Interviewer: What surface of the target does this binder cover?

Designer: A mostly helical face and an adjoining loop, where nonpolar side chains lie among charged ones. The target is a hemerythrin-like domain-containing protein from Carboxydothermus, and the binder is a two-helix minibinder of 65 residues. All structures and outcomes here come from a prediction model, so real binding may differ.

Interviewer: The target sequence is: MANCTEVMVKEHELILRMLDILETGADKLSRGEFVPPEVFTGAVIFIREFADRFHHGKEEDVFFPALYEAGMPEENSPQELLNLEHKLGRRFVGRLDEAAEQYMDGDDGAIPAVVEAARDYVRLLRQHILKENEGLFPVAERLMSDSLKERVNQNYAEVERERFPEDTVLRFTQLVERFEHLLDIKKN

The starting binder is: MEKLKKLLKKLKKKLDKFFDKLEKLFSKNSKDENSEGFKKAVKILKRIFTGSLEEVDILEEILEE

Folding the sequences together gives this model.
Amino acid sequence: MANCTEVMVKEHELILRMLDILETGADKLSRGEFVPPEVFTGAVIFIREFADRFHHGKEEDVFFPALYEAGMPEENSPQELLNLEHKLGRRFVGRLDEAAEQYMDGDDGAIPAVVEAARDYVRLLRQHILKENEGLFPVAERLMSDSLKERVNQNYAEVERERFPEDTVLRFTQLVERFEHLLDIKKN
Amino acid sequence: MEKLKKLLKKLKKKLDKFFDKLEKLFSKNSKDENSEGFKKAVKILKRIFTGSLEEVDILEEILEE
């Protein structure tokens, strides 16, 4: 039968892998181990382009409006809270970007700021994804009609085609795999 | 940053009102089997979004990964 959340759950799986990379990198730095700065500057690119523009953009522009169309009340809604968390995440990424650039430029004095911003983002986004995967998405699947779910999936595809290269998921999957290998993160 | 954190905290407290409204909207409409699955999903949604520290077991399972 029709679904409206499978695509988004798969994207969450990739985001969670990047969160593991950030956590591992921050933990290594906090122990005094060397982590190539490219892990953090590349994570910023992943977060801004994939997690935010690509993924959260579809939530904000397609998925959340469809929930209101399906009859979910708008005031004080889970979607409002999730939108605020998107904004907070953008602030943490901004702090990470600034610190990661200083670290890339050779300023090891930036390492504590890299660690703090990375950990803040990881904690926020893990809870954010949990709320969606286990809370909001199951309600959405029962609330939306099959015809609305079909339109939502068509709108996801339209956003992807209009705003992003066709190989977006592949390129960011390859980035994640590179950093997992570089940090020696165990695979399933 | 501090303003966003305050707004999140405020909104989290107001979610009880949202769930009261949602439950009323859908309790008036049905007693069929499809509505029971929806009501269960809404209860889970409420638990996760309004979760106290006592509902930490779901988060702990995820954090153990």

How do they meet?

Designer: The binder's first helix runs from the target's Leu88 and Leu84 to its loop around Pro73. The second lies against the target's Lys131, Leu136 and Val139. Throughout, residues numbered above 70 are the target's and the rest are the binder's. Each design is compared with the running best, initially this starting binder.

Interviewer: How would you categorise L25Y: affinity-enhancing, reducing or neutral?

Designer: Affinity-reducing, by prediction. Leu25, in the first helix, rests against the target's Pro73. With tyrosine, the model cannot place the binder with confidence, so there are no reliable new contacts to read. The larger ring may fit poorly beside the loop, but that is a guess.

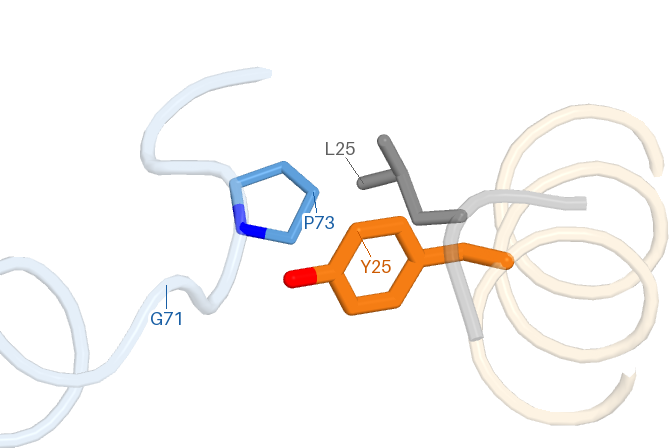
L25Y beside the target's Gly71 and Pro73, with the old side chain gray, the new one orange and target residues blue. The close-ups each come from a single predicted structure, whose polar contacts are dashed; the text follows the consensus of the predictions, so the two can differ.

Interviewer: How does K14N look for binding?

Designer: Unremarkable, with predicted binding about unchanged. Lysine and asparagine both lie against the target's Asn76, suggesting that this first-helix contact needs no positive charge. The binder shifts and picks up contacts elsewhere, including a hydrogen bond from Ser52 to the target's Lys131, without net benefit. Lys14 stays.

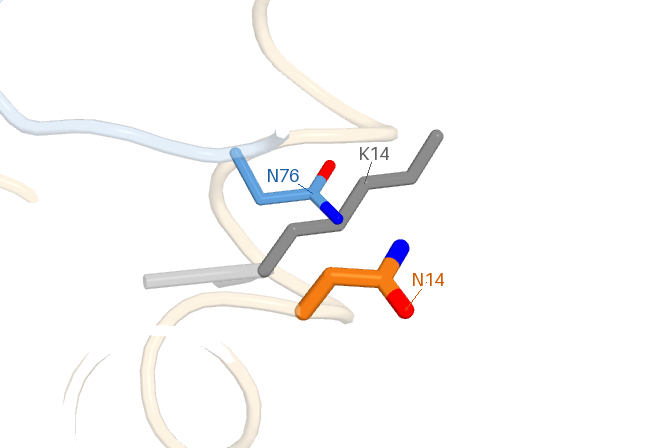
K14N next to the target's Asn76.

Interviewer: Does the E65A variant hold onto the target as well as before?

Designer: No, it is predicted to hold on less well. Glu65, the binder's last residue, has no lasting contact with the target. Alanine just grazes the target's Arg91, while Leu45 gains contact with Pro78. Those changes don't explain the decline, and the swap is dropped.

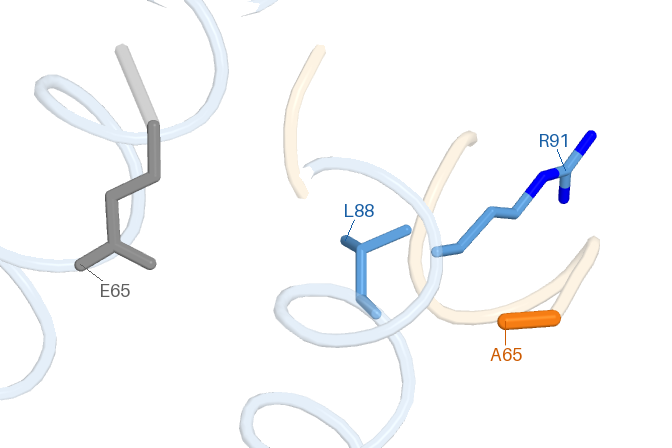
E65A near the target's Leu88 and Arg91, with the old binder overlaid on the new placement.

Interviewer: Do F26I, G37A and L63A together make this a better binder?

Designer: Yes, the model says they do. In the first helix, Phe26 touches the target's Leu143, a contact isoleucine gives up. In the second, Gly37 only brushes the target's Arg142, whereas alanine settles against it. Position 63 makes no consistent contact either way, and Phe38 loses its contact with Val139. Alanine adds a methyl group and generally favors a helix more than glycine does, which could help, but no swap can be credited alone. All three enter the running best.

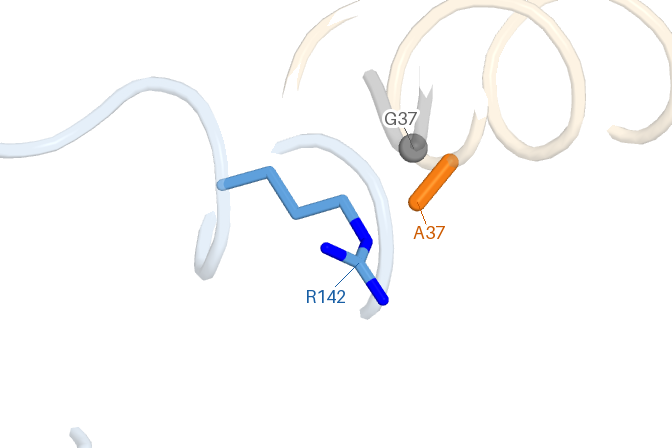
G37A beside the target's Arg142.

Interviewer: Does L4Y show enhanced affinity over the running best?

Designer: No, predicted affinity is diminished. Leu4, early in the first helix, nestles against the target's Lys87, Leu88 and Arg91. Tyrosine keeps no stable contact, and the binder's Met1, Leu8 and Leu11 each lose a partner. Leucine probably suits the nonpolar stretches of those target side chains better than a long, rigid ring does. Leu4 stays.

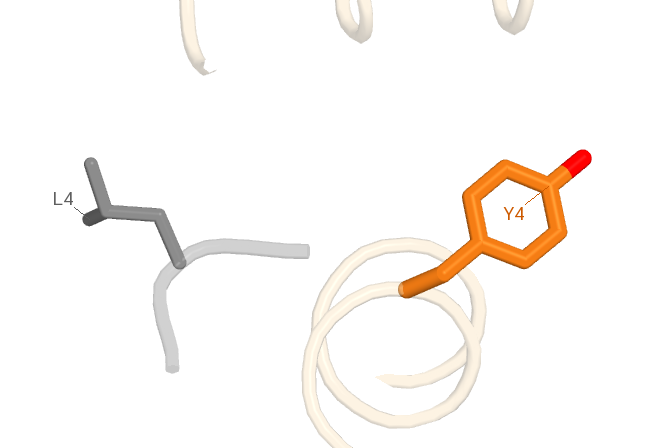
L4Y with the old binder overlaid on the new placement and no target residue near enough to draw.

Interviewer: Which category does L45M fall into?

Designer: Affinity-enhancing, in the prediction. Leu45, in the second helix, sits against the target's Gly135, Leu136 and Val139. Methionine keeps those partners and also reaches Pro78, while the binder's Phe49 gains contact with Leu136. A longer, flexible, unbranched side chain plausibly fills this hydrophobic patch more fully. Met45 is carried forward.

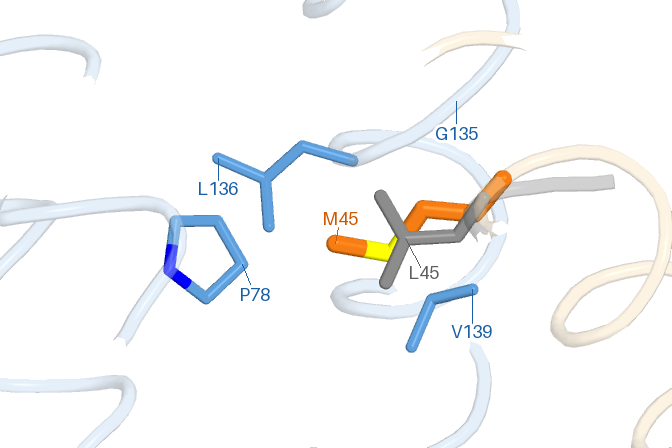
L45M among the target's Pro78, Gly135, Leu136 and Val139.

Interviewer: How does F18Y look?

Designer: Promising: predicted binding improves. Phe18, in the first helix, lies across the target's Met72, Pro73, Asn76, Ser77 and Pro78. Tyrosine preserves that packing and adds a hydrogen bond to the backbone of Pro73. Loops often leave backbone groups free to pair, so the hydroxyl seems well placed. Elsewhere, Phe19 gains contact with the target's Pro78, and Lys21 loses its salt bridge to Glu75. Tyr18 joins the running best.

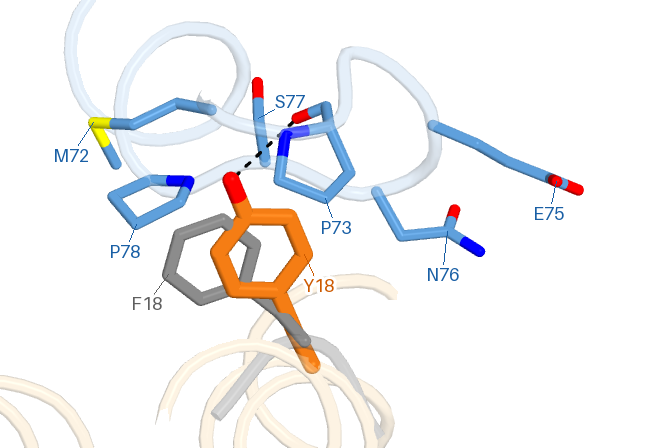
F18Y against the target's Met72, Pro73, Glu75, Asn76, Ser77 and Pro78.

Interviewer: Does the E64D variant still hold on as well?

Designer: Yes, about as well, according to the model. Glu64, at the end of the second helix, has no regular target partner. Aspartate comes close to the target's Glu134. Like charges repel, but no penalty is evident here, and no gain either. Glu64 remains.

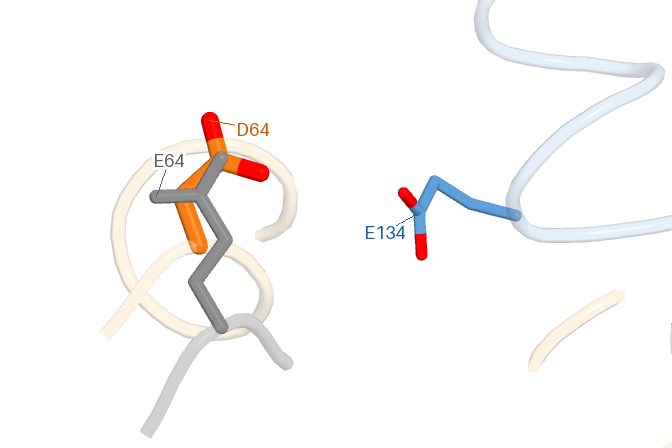
E64D near the target's Glu134.

Interviewer: Does V56L make it a better binder?

Designer: Yes, that is the prediction. Val56, in the second helix, touches the target's Leu130, whereas leucine meets Leu81 and Glu85. The binder's Leu22 now contacts Met72, and Ser52 lies against and hydrogen-bonds to Lys131. Meanwhile, Met1 and Leu4 lose the target's Leu88, and Met1 also loses Phe92. Leucine's extra reach and stronger preference for helices may seat the binder better overall. Leu56 is kept.

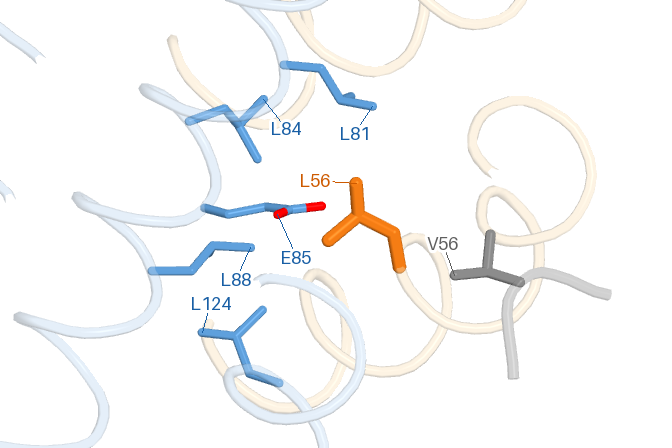
V56L near the target's Leu81, Leu84, Glu85, Leu88 and Leu124, with the old binder overlaid on the new placement.

Interviewer: Does Y18F show enhanced affinity over the running best?

Designer: No, predicted affinity is greatly diminished. Phenylalanine touches the same loop residues but cannot hydrogen-bond to the backbone of the target's Pro73. Met1, Leu4 and Leu11 lose contacts too, and gains elsewhere, including a salt bridge from Lys14 to the target's Glu80, don't compensate. Since only a hydroxyl is removed, its bond probably helps position the whole first helix. Tyr18 stays.

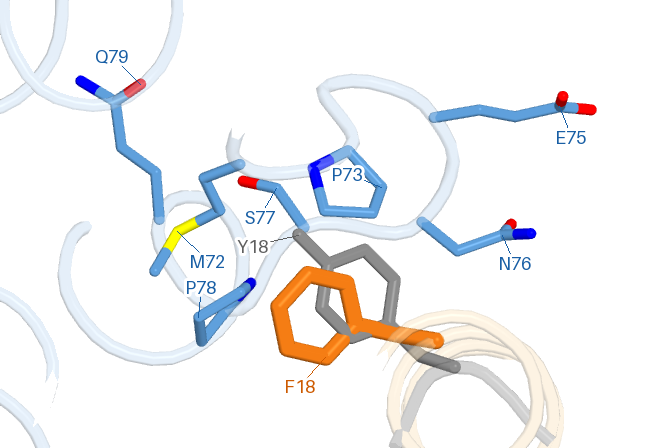
Y18F beside the target's Met72, Pro73, Asn76, Ser77 and Pro78.

Interviewer: How would you categorise E65A on the present running best?

Designer: Affinity-neutral, as modelled. Both glutamate and alanine merely skim the target's Arg95. The same swap fares worse in the starting binder, so its effect appears to depend on the rest of the design. It is not adopted.

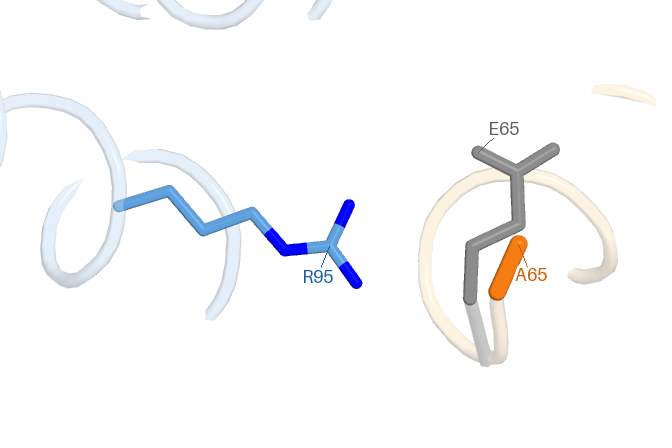
E65A near the target's Arg95.

Interviewer: How do Y18F, E23A and E65A look in combination?

Designer: Very poor; predicted binding deteriorates sharply. Position 18 again keeps its packing and loses the bond to the target's Pro73, while Met1, Leu4 and Leu7 shed contacts. Position 23, in the first helix, stays clear of the target either way, and position 65 trades a faint touch on Arg95 for one on Arg91. Y18F is the likely cause, since it produces a large drop alone. None of these swaps is kept.

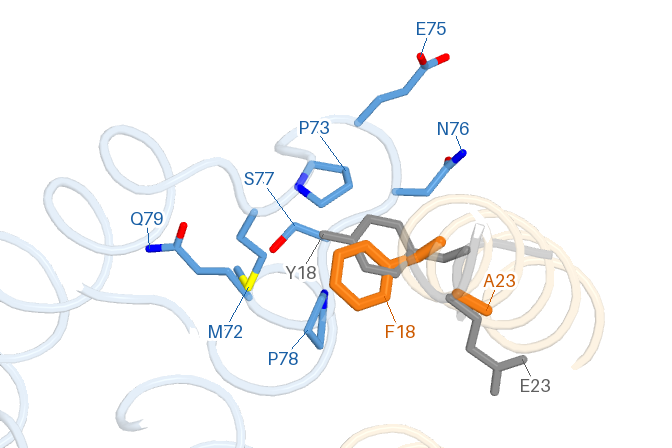
Y18F and E23A, shown with target residues including Met72, Pro73, Asn76 and Pro78.

Interviewer: Does the Y18N variant hold on as well as the running best?

Designer: No, it is expected to hold on far less well. Asparagine still touches the target's Pro73 and Asn76, and hydrogen-bonds to the backbone of Glu75 and Asn76. But it loses the bond to Pro73 and the packing against Met72, Ser77 and Pro78. Taken with the phenylalanine result, this suggests the site wants both a broad ring and a polar tip at the right distance. Tyrosine is retained.

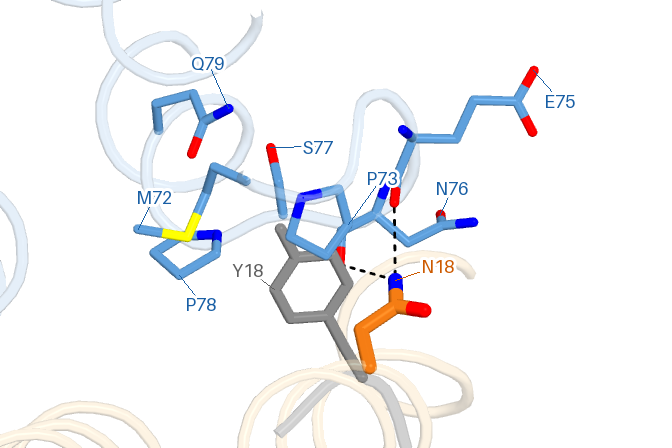
Y18N beside the target's Met72, Pro73, Glu75, Asn76, Ser77 and Pro78.

Interviewer: Does I62A make a better binder?

Designer: No, it is much the same in the prediction. Ile62, late in the second helix, leans on the target's Phe92 and hydrogen-bonds through its backbone to Arg95. Alanine preserves both. A backbone bond needs no particular side chain, and isoleucine's bulk seems dispensable. The running best is unchanged.

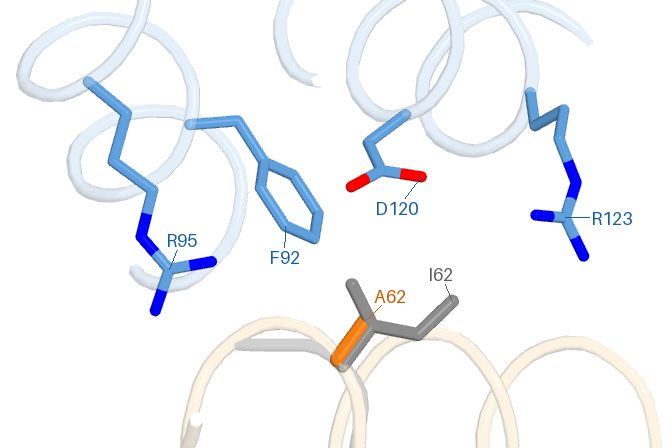
I62A near the target's Phe92, Arg95, Asp120 and Arg123.

Interviewer: Does K10R show enhanced affinity?

Designer: No, computed affinity is comparable. Lys10, in the first helix, hardly reaches the target's Asn76. Arginine hydrogen-bonds to it and forms a salt bridge with Glu80. Such polar pairs compete with water, which may be why they bring no clear gain. Lys10 stays.

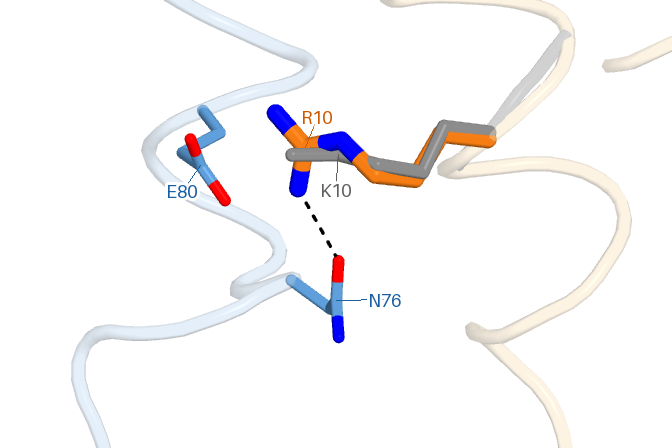
K10R beside the target's Asn76 and Glu80.

Interviewer: And the category for L8W?

Designer: Affinity-reducing, the model predicts. Leu8, in the first helix, now only lightly touches the target's Leu81 and Leu84. Tryptophan presses against both, but the binder's Leu4 loses Lys87 and Leu53 loses Leu81. The bulky ring may gain its contacts by displacing other binder side chains. It is not kept.

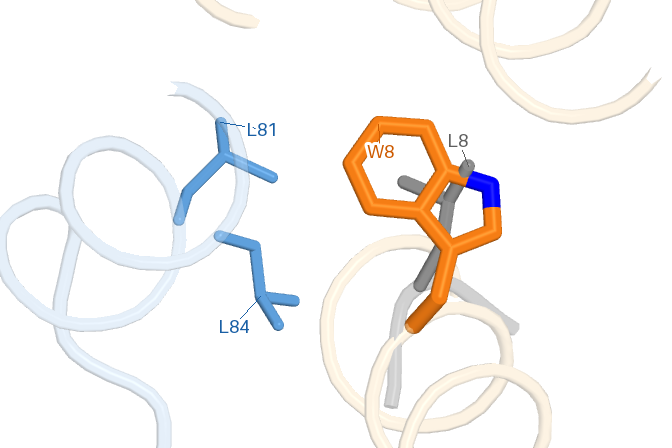
L8W against the target's Leu81 and Leu84.

Interviewer: Which design is best overall?

Designer: The one carrying F18Y, F26I, G37A, L45M, V56L and L63A. It is predicted to bind far better than the start, with a confidently modelled interface.

Its sequence is: MEKLKKLLKKLKKKLDKYFDKLEKLISKNSKDENSEAFKKAVKIMKRIFTGSLEELDILEEIAEE

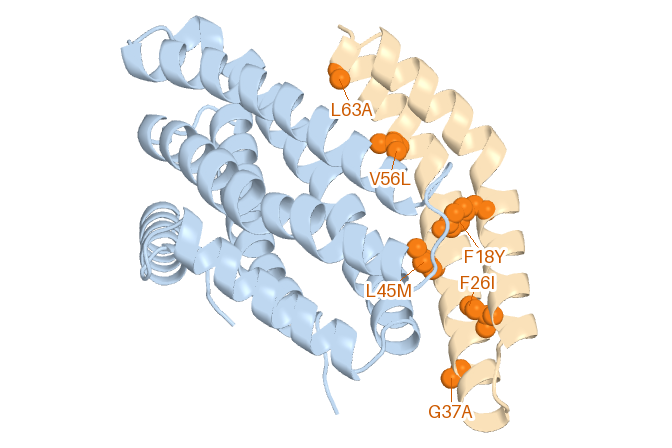
The final complex, with the target pale blue, the binder pale orange and side chains that differ from the start as orange spheres.

Interviewer: So what does this target want from a binder?

Designer: The predictions most clearly favor tyrosine at binder position 18, covering the target's loop and hydrogen-bonding to the backbone of Pro73. They also favor flexible, nonpolar methionine at 45, spanning the target's Pro78, Leu136 and Val139, and leucine at 56, reaching Leu81. The binder's Leu11, Phe38, Ile48, Phe49 and Leu59 supply further hydrophobic packing, though no swap probes them. Ile26, Ala37 and Ala63 are supported only as a group.

The predictions argue against replacing Tyr18 with phenylalanine or asparagine, and against putting large aromatics in place of the leucines at 4, 8 and 25. The swaps at 10, 14, 62 and 64 matter little. An added contact is not enough by itself: the favored side chains appear to fit their own patch while leaving both helices well seated.